User: The target is an Hfq-related domain-containing protein from Gloeobacterales.

Target sequence: MSPLDLSLPSTRYLQTLIRDQVPVQLTTLTGENLNGRLRWQDGECLCLACGDGEILLWRSAVATVRPRIA

Starting antibody Fv, with heavy (HC) and light (LC) chains each numbered sequentially: VH: QVQLQQPGAELVMPGASVKLSCKASGYTFTKYIMHWVKQRPGEGLEWIGEINTKEGYTNDNQKFKGKATLTVDKSSSTAYMQLSSLTSEDSAVYYCARELSPKEDSYAMSYWGQGTSVTVSS VL: DIQMTQSPSSLSASLGGKVTITCKASQDINKYLAWYQHKPGKGPRLLIHYASRLQPGIPSRFSGSGSGRDYSFSISNLEPVDIATYYCLQTNSDSTFGAGTKLELK

Predicted starting complex, target first:
């Protein structure tokens, strides 16, 4: 498991989305667009809260994370 | 009062393009996603796409890629949809619709325009 | 993409009665399901979102429920103003409307 690297601007940006509970649209490499809020991250994964549940996504399977609007 | 103003009708020629407008008022335009929806005569509602009015990013139904282009003009609080290479299949009513507040965590469309009836002449 | 199967395609019901419309998604949509009323010449009207949350100003005789892939919508104490076409909309991944249900009064 890779440790979370706080020196990366991408990691810090994701931290702000998590901290502020920003609604996001996450697009996977397969082209699926998922709506939700990021709950946590670690070195390999993002956790997307969707409805009453959560989806664990490996960073390598994620194409984009965009604020829906904030 | 939230309002989305759309022109009532557009008559256009086959092969041409048309740019449909949706002027928003009564709220902060850049704080809500705008959607576009198509309805052909006698048919159901069909989602075309959505635009982040603050950043300009779009997410389009695959069926409409190459057909519909979504844009915004923040200074006039107006969303636009351009339809290109018009055919009779594009004759329909087109709605703009504002998404619910992000706080709702629902992503449903809450306020709708009255629709623009596009007729592609034969 | 997520497909929505809406049933029935049309309904005929009596004043004061109750109707139920269903939508089945091709995959779990996590309660991201809305219901709309659409009358000719007007924009659609949002009735319910997140499966069961009634919009402000919508009468309580409208209700929705469901989870996973299976959702239902009911109108009780039918009134003449309820003559319309009703659509479900999933918003979990992009957006997809159901095919619609035309409601007529007997």
């Amino acid at each position: 498991m890779s440790p979370l690297d706080l020196s990366l601007p991408s990691t810090r940006y994701l931290q702000t989305l998590i901290r502020d509970q920003v609604p996001v649209q996450l697009t996977t490499l397969t082209g699926e667009n998922l709506n939700g809020r990021l709950r946590w991250q670690d070195g390999e994964c993002l956790c997307l809260a969707c409805g009453d549940g959560e989806i664990l996504l490996w960073r390598s399977a994620v194409a984009t994370v965009r604020p829906r609007i904030a | 009062q939230v309002q989305l103003q759309q022109p009532g009708a557009e008559l256009v020629m086959p092969g041409a393009s048309v740019k449909l407008s949706c002027k928003a008022s009564g709220y902060t335009f850049t704080k809500y996603i705008m959607h576009w929806v198509k309805q052909r005569p006698g048919e159901g509602l069909e989602w075309i796409g959505e635009i982040n009015t603050k950043e300009g990013y779009t997410n389009d139904n695959q069926k409409f890629k190459g057909k519909a282009t979504l844009t915004v003009d923040k200074s006039s609080s107006t969303a636009y949809m351009q339809l290109s290479s018009l055919t009779s299949e594009d004759s329909a009513v087109y709605y703009c619709a504002r998404e619910l507040s992000p706080k709702e965590d629902s992503y449903a469309m809450s306020y709708w325009g009255q629709g623009t009836s596009v007729t592609v002449s034969s | 993409d997520i497909q929505m199967t809406q049933s029935p395609s049309s309904l005929s019901a009596s004043l004061g009665g109750k109707v139920t419309i269903t939508c089945k998604a091709s995959q779990d949509i996590n309660k991201y399901l809305a219901w709309y009323q659409h009358k000719p010449g007007k924009g659609p009207r949002l009735l319910i979102h997140y499966a069961s949350r009634l919009q402000p100003g919508i009468p309580s005789r409208f209700s929705g429920s469901g989870s996973g892939r299976d959702y239902s919508f009911s109108i009780s104490n039918l009134e003449p103003v309820d003559i319309a076409t009703y659509y479900c909309l999933q918003t979990n991944s992009d957006s997809t409307f159901g095919a619609g249900t035309k409601l007529e009064l007997k």

All structures and binding effects discussed here are computed predictions, not laboratory measurements.

Would HC p.Tyr107His/LC p.Tyr50Arg/LC p.Asp94Thr be expected to raise or lower binding relative to the start?

Advisor: Lower it, most likely. HC His107 still lies against target Asn35 and Arg68. LC Arg50 turns a hydrogen bond with target Asp52 into a salt bridge but leaves target Gly51. LC Thr94 loses the hydrogen bond to target Asn33, and the LC Thr91 backbone releases target Asn35. The start remains the working design.

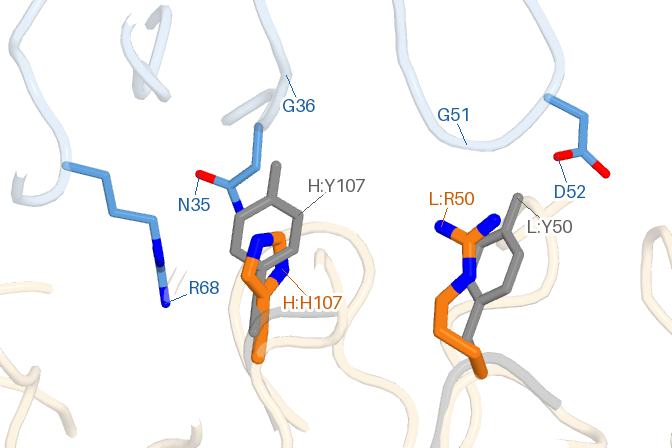
HC p.Tyr107His/LC p.Tyr50Arg near target Asn35, Asp52 and Arg68, with old side chains gray, new ones orange and target residues blue. Throughout, dashed lines are the polar contacts of just the one model drawn; the description keeps to bonds found in a majority of the models.

User: Is complex formation favoured or disfavoured by HC p.Tyr57Arg/HC p.Tyr107Asp?

Advisor: Strongly disfavoured, in the prediction. HC Tyr57 normally rests against target Arg66, and HC Tyr107 against target Asn35 and Arg68. This variant cannot be placed reliably, so its contacts are unknown. Replacing both rings with charged groups plausibly removes too much packing surface.

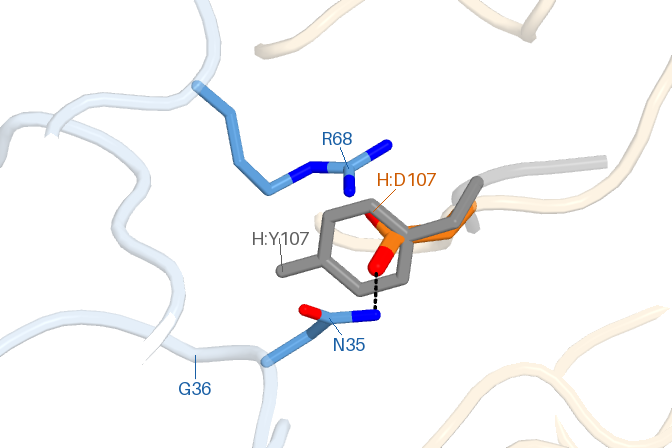
HC p.Tyr107Asp with target Asn35, Gly36 and Arg68.

User: Is the HC p.Tyr57Pro/LC p.Tyr32Arg variant worth pursuing?

Advisor: Not for binding, which is predicted to stay about the same. HC Pro57 still meets target Arg66. In CDR-L1, LC Arg32 keeps contact with target Cys50, while its hydrogen bond moves from the target backbone at Gly51 to Asn35, perhaps an even exchange.

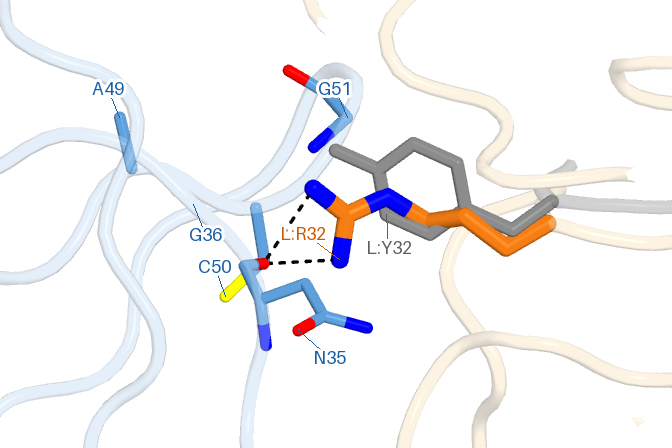
LC p.Tyr32Arg with target Asn35, Cys50 and Gly51.

User: Rate HC p.Lys54Arg/HC p.Tyr107Ile/LC p.Tyr32Arg: helps, hurts, or neutral?

Advisor: It hurts predicted binding. HC Arg54 loses the lysine's contact with target Ile69, LC Arg32 again bonds to the target Asn35 backbone, and HC Glu50 releases target Gln25. HC Ile107 still touches target Asn35 and Arg68, though a branched chain may fit there less well than a flat ring.

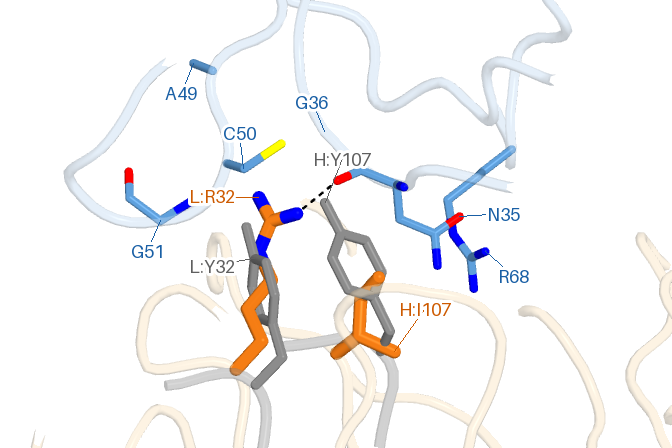
LC p.Tyr32Arg/HC p.Tyr107Ile with target Asn35, Cys50 and Arg68.

User: Rate HC p.Tyr107Ala/LC p.Asp94Tyr for its effect on binding.

Advisor: Harmful, most likely. HC Ala107 hardly reaches target Asn35 and Arg68, and LC Tyr94 leans on target Asn33 without the former hydrogen bond. New contacts, from HC Lys54 to target Ala70 and HC Asn59 to target Gln25, apparently cannot compensate.

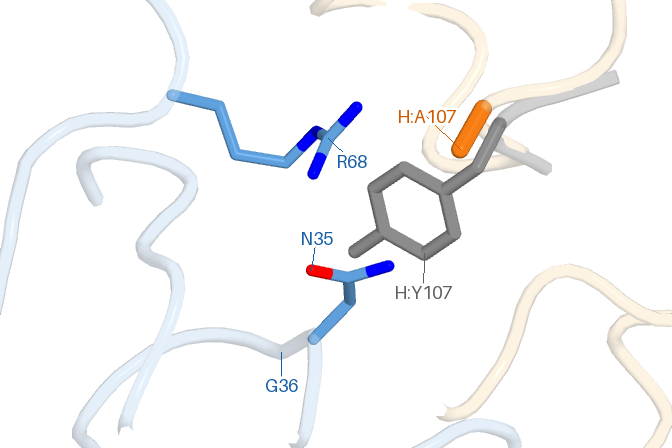
HC p.Tyr107Ala with target Asn35, Gly36 and Arg68.

User: Would HC p.Lys54Arg/LC p.Thr91Ser/LC p.Asp94Asn raise or lower binding?

Advisor: Neither; expected binding is about unchanged. HC Arg54 keeps only a glancing contact with target Ile69, but both CDR-L3 swaps preserve their hydrogen bonds. LC Ser91 holds target Asn35 through its backbone, as threonine does, and LC Asn94 holds target Asn33, suggesting that this bond needs no charge.

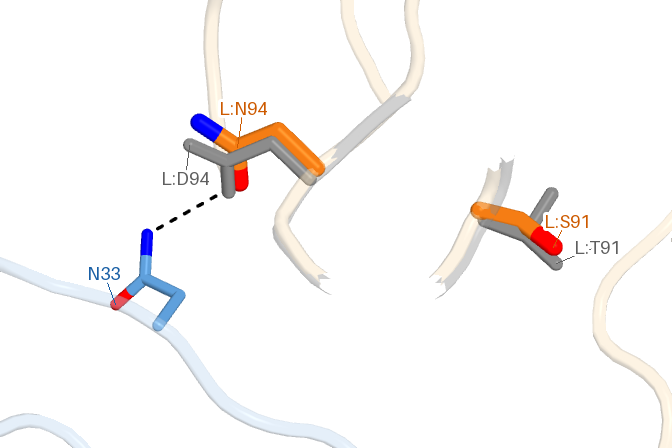
LC p.Asp94Asn/LC p.Thr91Ser with target Asn33.

User: Does HC p.Asp105Trp/HC p.Tyr107Met favour or disfavour the complex?

Advisor: It disfavours the modelled complex. In CDR-H3, HC Trp105 covers target Pro23 and Arg37 but gives up the aspartate's salt bridge to that arginine, which also loses its bond to the HC Pro102 backbone. HC Met107 retains the tyrosine's partners. Lost charge pairing, the lost ring, or both could be responsible.

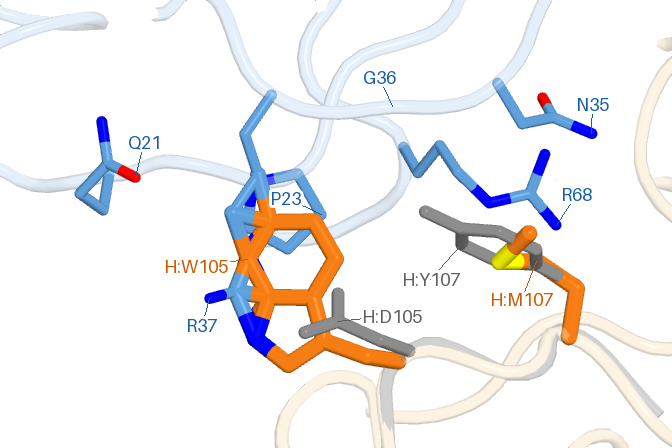
HC p.Tyr107Met/HC p.Asp105Trp with target Pro23, Asn35, Arg37 and Arg68.

User: Is HC p.Tyr57Thr/LC p.Asn92Asp worth pursuing for binding?

Advisor: No, it is predicted to bind worse. The shorter HC Thr57 only grazes target Arg66. LC Asn92 pairs backbone to backbone with Asn35 in a target strand, and aspartate loses that bond. Even a similarly sized side chain may disturb main-chain pairing, although the two swaps are not separated.

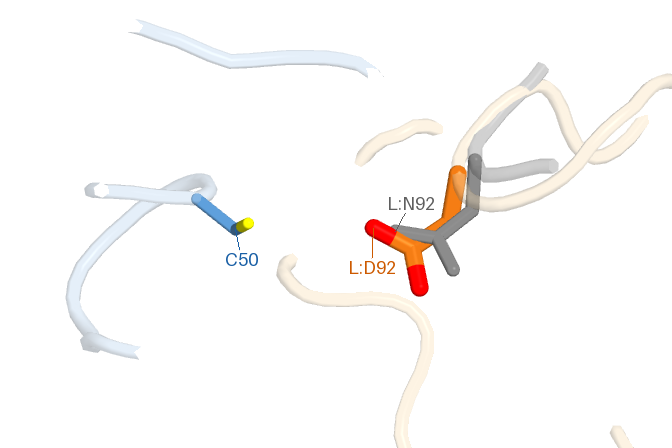
LC p.Asn92Asp with target Cys50.

User: Rate LC p.Tyr50Arg/LC p.Ser93Thr: helps, hurts, or neutral?

Advisor: Neutral, by prediction. LC Arg50 again exchanges the tyrosine's contacts for a salt bridge with target Asp52. LC Thr93 drops the serine's bond to the target Asn33 backbone and settles against target Glu32 and Leu34. Gains and losses may cancel.

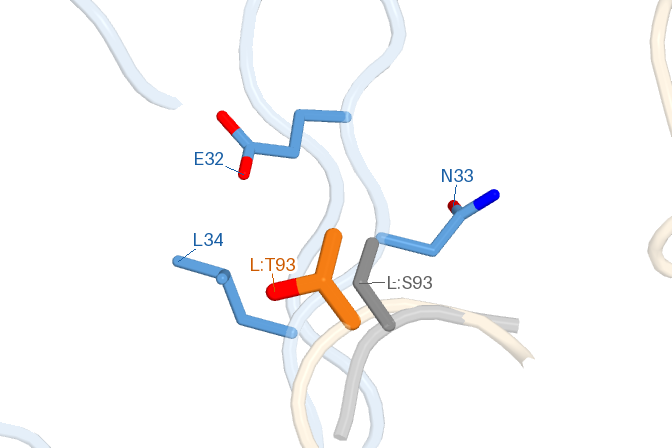
LC p.Ser93Thr with target Glu32, Asn33 and Leu34.

User: How does HC p.Tyr57His/HC p.Pro102Ser rate for binding?

Advisor: Beneficial, the prediction suggests, and it becomes the working design. In CDR-H2, HC His57 keeps a ring against target Arg66 and adds a hydrogen bond, which an unprotonated histidine nitrogen can accept. HC Ser102 preserves the backbone bond to target Arg37 and adds contact with target Pro23. Either swap could contribute.

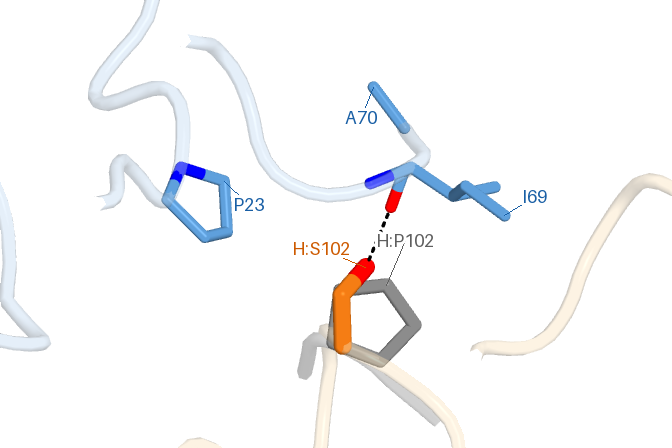
HC p.Pro102Ser with target Pro23, Ile69 and Ala70.

User: Relative to this working design, would HC p.Asn59Leu/LC p.Asp94Glu raise or lower binding?

Advisor: It is expected to lower it. HC Leu59 touches target Asn33 but cannot make the asparagine's hydrogen bond to target Gln25. LC Glu94 keeps the aspartate's contacts with target Asn33. A hydrophobic group among polar amides is a plausible cause, though the longer glutamate may also carry a cost.

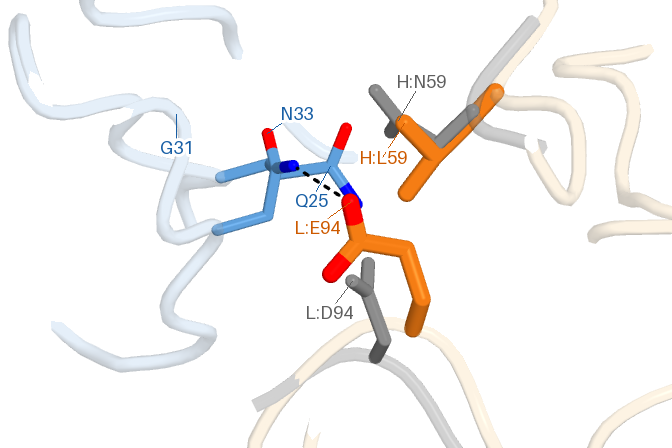
LC p.Asp94Glu/HC p.Asn59Leu with target Gln25 and Asn33.

User: Is complex formation favoured or disfavoured by HC p.Glu55Asp/HC p.Ser102Pro?

Advisor: Neither; it is computed to be about the same, so the working design stands. HC Asp55 just brushes target Arg66, where glutamate has no lasting contact. The restored HC Pro102 meets target Ile69 instead of Pro23 and Arg37. This hints that HC His57 matters more to the earlier gain than the serine does.

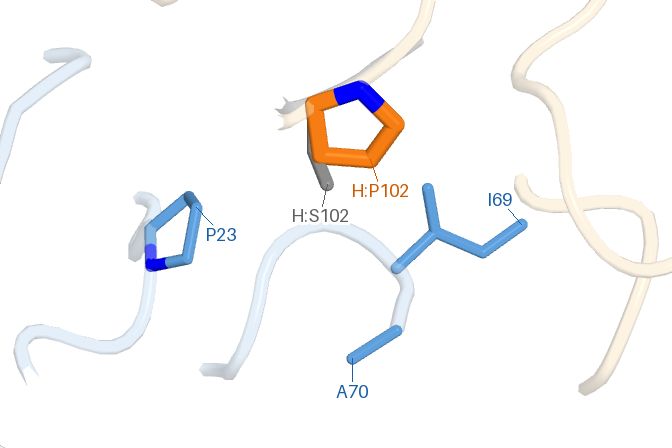
HC p.Ser102Pro with target Pro23, Ile69 and Ala70.

User: Is the HC p.Tyr107Phe/LC p.Asn92Leu/LC p.Asp94Asn variant worth pursuing?

Advisor: Yes, it is predicted to bind better, and all three swaps join the working design. HC Phe107 sheds the hydroxyl but keeps the ring, touching target Gly36 as well as Asn35 and Arg68. LC Leu92 retains backbone pairing with target Asn35 and adds hydrophobic contact with target Leu34 and Cys50. LC Asn94 still bonds to target Asn33. Extra packing around preserved hydrogen bonds may explain the gain.

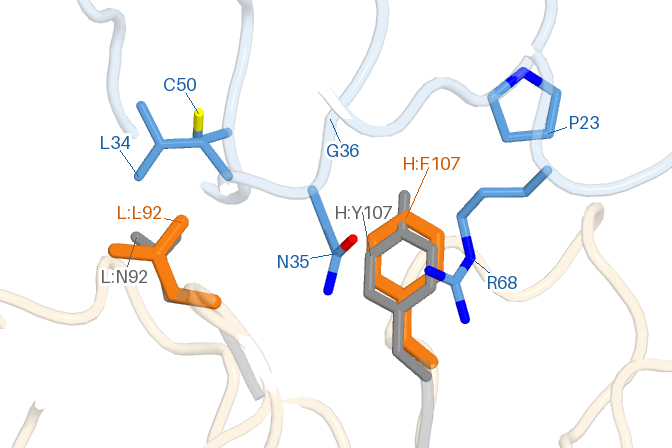
HC p.Tyr107Phe/LC p.Asn92Leu with target Leu34, Asn35, Gly36, Cys50 and Arg68.

User: Rate LC p.Thr91Ser/LC p.Ser95Pro: helps, hurts, or neutral?

Advisor: It helps modelled binding, and both swaps are carried forward. LC Ser91 keeps the backbone bond to target Asn35, and neither residue at LC 95 makes lasting target contact. HC Phe107 gains target Pro23, while LC Ser93 loses its bond to target Asn33. These contacts do not clearly explain the gain; proline might stiffen CDR-L3 in a useful shape.

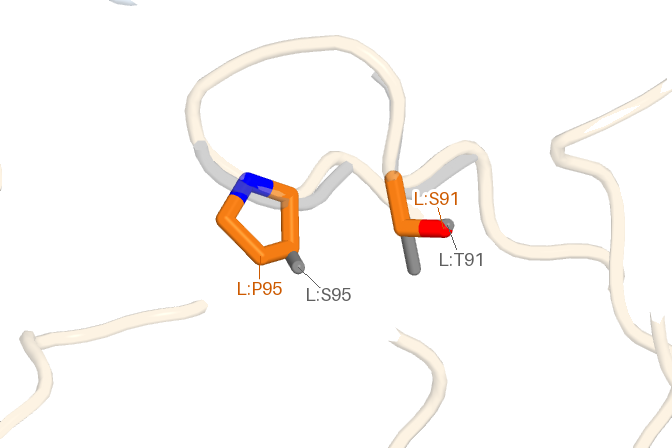
LC p.Thr91Ser/LC p.Ser95Pro, with no target residue near enough to draw.

User: Rate HC p.His57Phe/LC p.Asn30Asp for its effect on binding.

Advisor: Harmful, according to the prediction. HC Phe57 stays against target Arg66 but cannot hydrogen-bond as histidine does. LC Asp30 keeps backbone pairing with target Asp52, yet loses the bond to the target Cys50 backbone and brings a negative charge near target Asp52. Repulsion and lost bonds may both count.

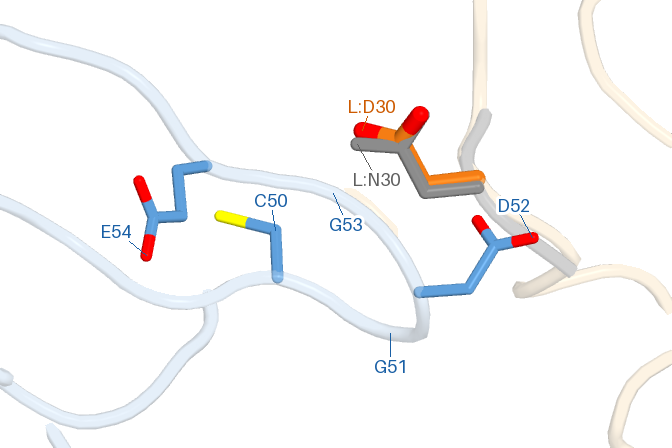
LC p.Asn30Asp with target Cys50, Asp52 and Gly53.

User: Would HC p.Thr53Asn/LC p.Leu92Ala be expected to raise or lower binding?

Advisor: Lower it, most likely. HC Asn53 loses only a faint contact with target Ile69. LC Ala92 keeps backbone pairing with target Asn35 but no longer reaches target Cys50, which also loses its bond to LC Asn30. This fits a role for the leucine's bulk without isolating it.

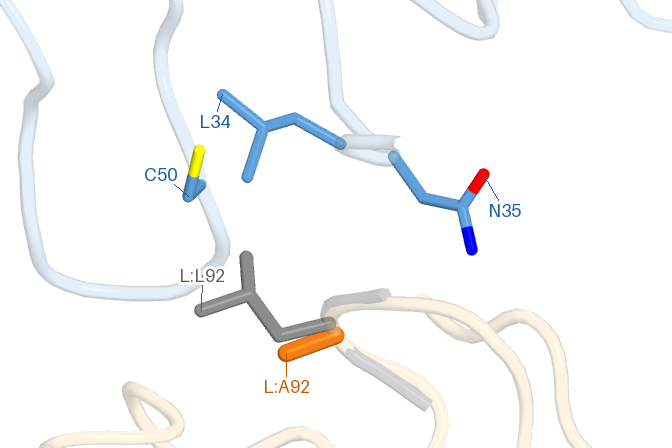
LC p.Leu92Ala with target Leu34, Asn35 and Cys50.

User: Does HC p.Glu50Val/LC p.Asn30Tyr favour or disfavour the complex?

Advisor: Neither; predicted binding is about level, and the swaps are not kept. HC Val50 gives up a hydrogen bond to target Gln25 and a salt bridge with target Arg68. LC Tyr30 loses the bond to target Cys50 but spreads over target Cys50, Gly53 and Ile55, still pairing with the target Asp52 backbone. That packing may offset the losses, or the lost bonds may matter little.

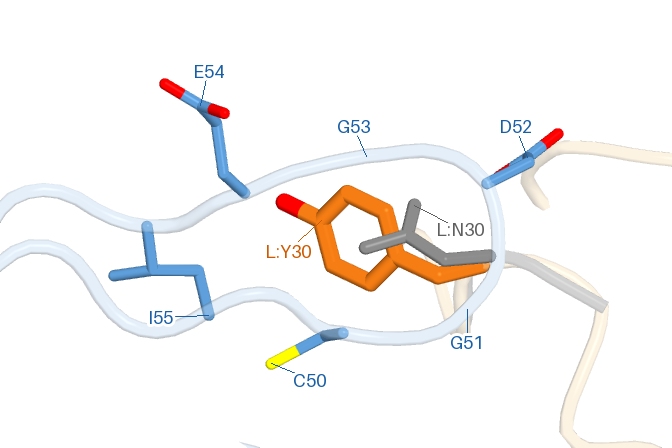
LC p.Asn30Tyr with target Cys50, Asp52, Gly53 and Ile55.

User: Which design is best overall?

Advisor: The one carrying HC p.Tyr57His/HC p.Pro102Ser/HC p.Tyr107Phe/LC p.Thr91Ser/LC p.Asn92Leu/LC p.Asp94Asn/LC p.Ser95Pro, which is predicted to bind far better than the start.

Its sequence: VH: QVQLQQPGAELVMPGASVKLSCKASGYTFTKYIMHWVKQRPGEGLEWIGEINTKEGHTNDNQKFKGKATLTVDKSSSTAYMQLSSLTSEDSAVYYCARELSSKEDSFAMSYWGQGTSVTVSS VL: DIQMTQSPSSLSASLGGKVTITCKASQDINKYLAWYQHKPGKGPRLLIHYASRLQPGIPSRFSGSGSGRDYSFSISNLEPVDIATYYCLQSLSNPTFGAGTKLELK

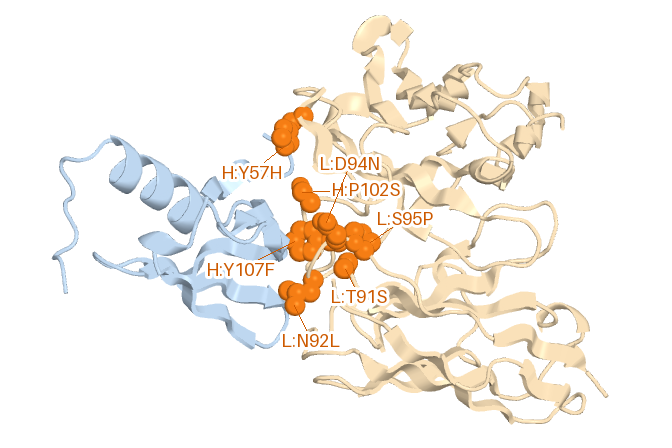
The whole final complex, with the target pale blue, the binder pale orange and side chains that differ from the start as orange spheres.

User: What does this target want from a binder?

Advisor: The predictions favour a six-membered aromatic ring at HC 107, against target Asn35 and Arg68, and CDR-L3 backbone bonds from LC 91 and 92 to target Asn35. Around these, they favour leucine at LC 92 beside target Cys50, possibly proline at LC 95, and hydrogen-bonding side chains: HC His57 for target Arg66, HC Asn59 for target Gln25 and LC Asn94 for target Asn33. The best design also pairs HC Asp105 with target Arg37, HC Glu50 and Glu99 with target Arg68, and LC Lys31 with target Asp52.

They disfavour variants with small, aliphatic or charged residues or histidine at HC 107, aspartate or alanine at LC 92, leucine at HC 59, tryptophan at HC 105, or aspartate at LC 30 near target Asp52. Because every variant combines swaps, each single-position preference remains an inference.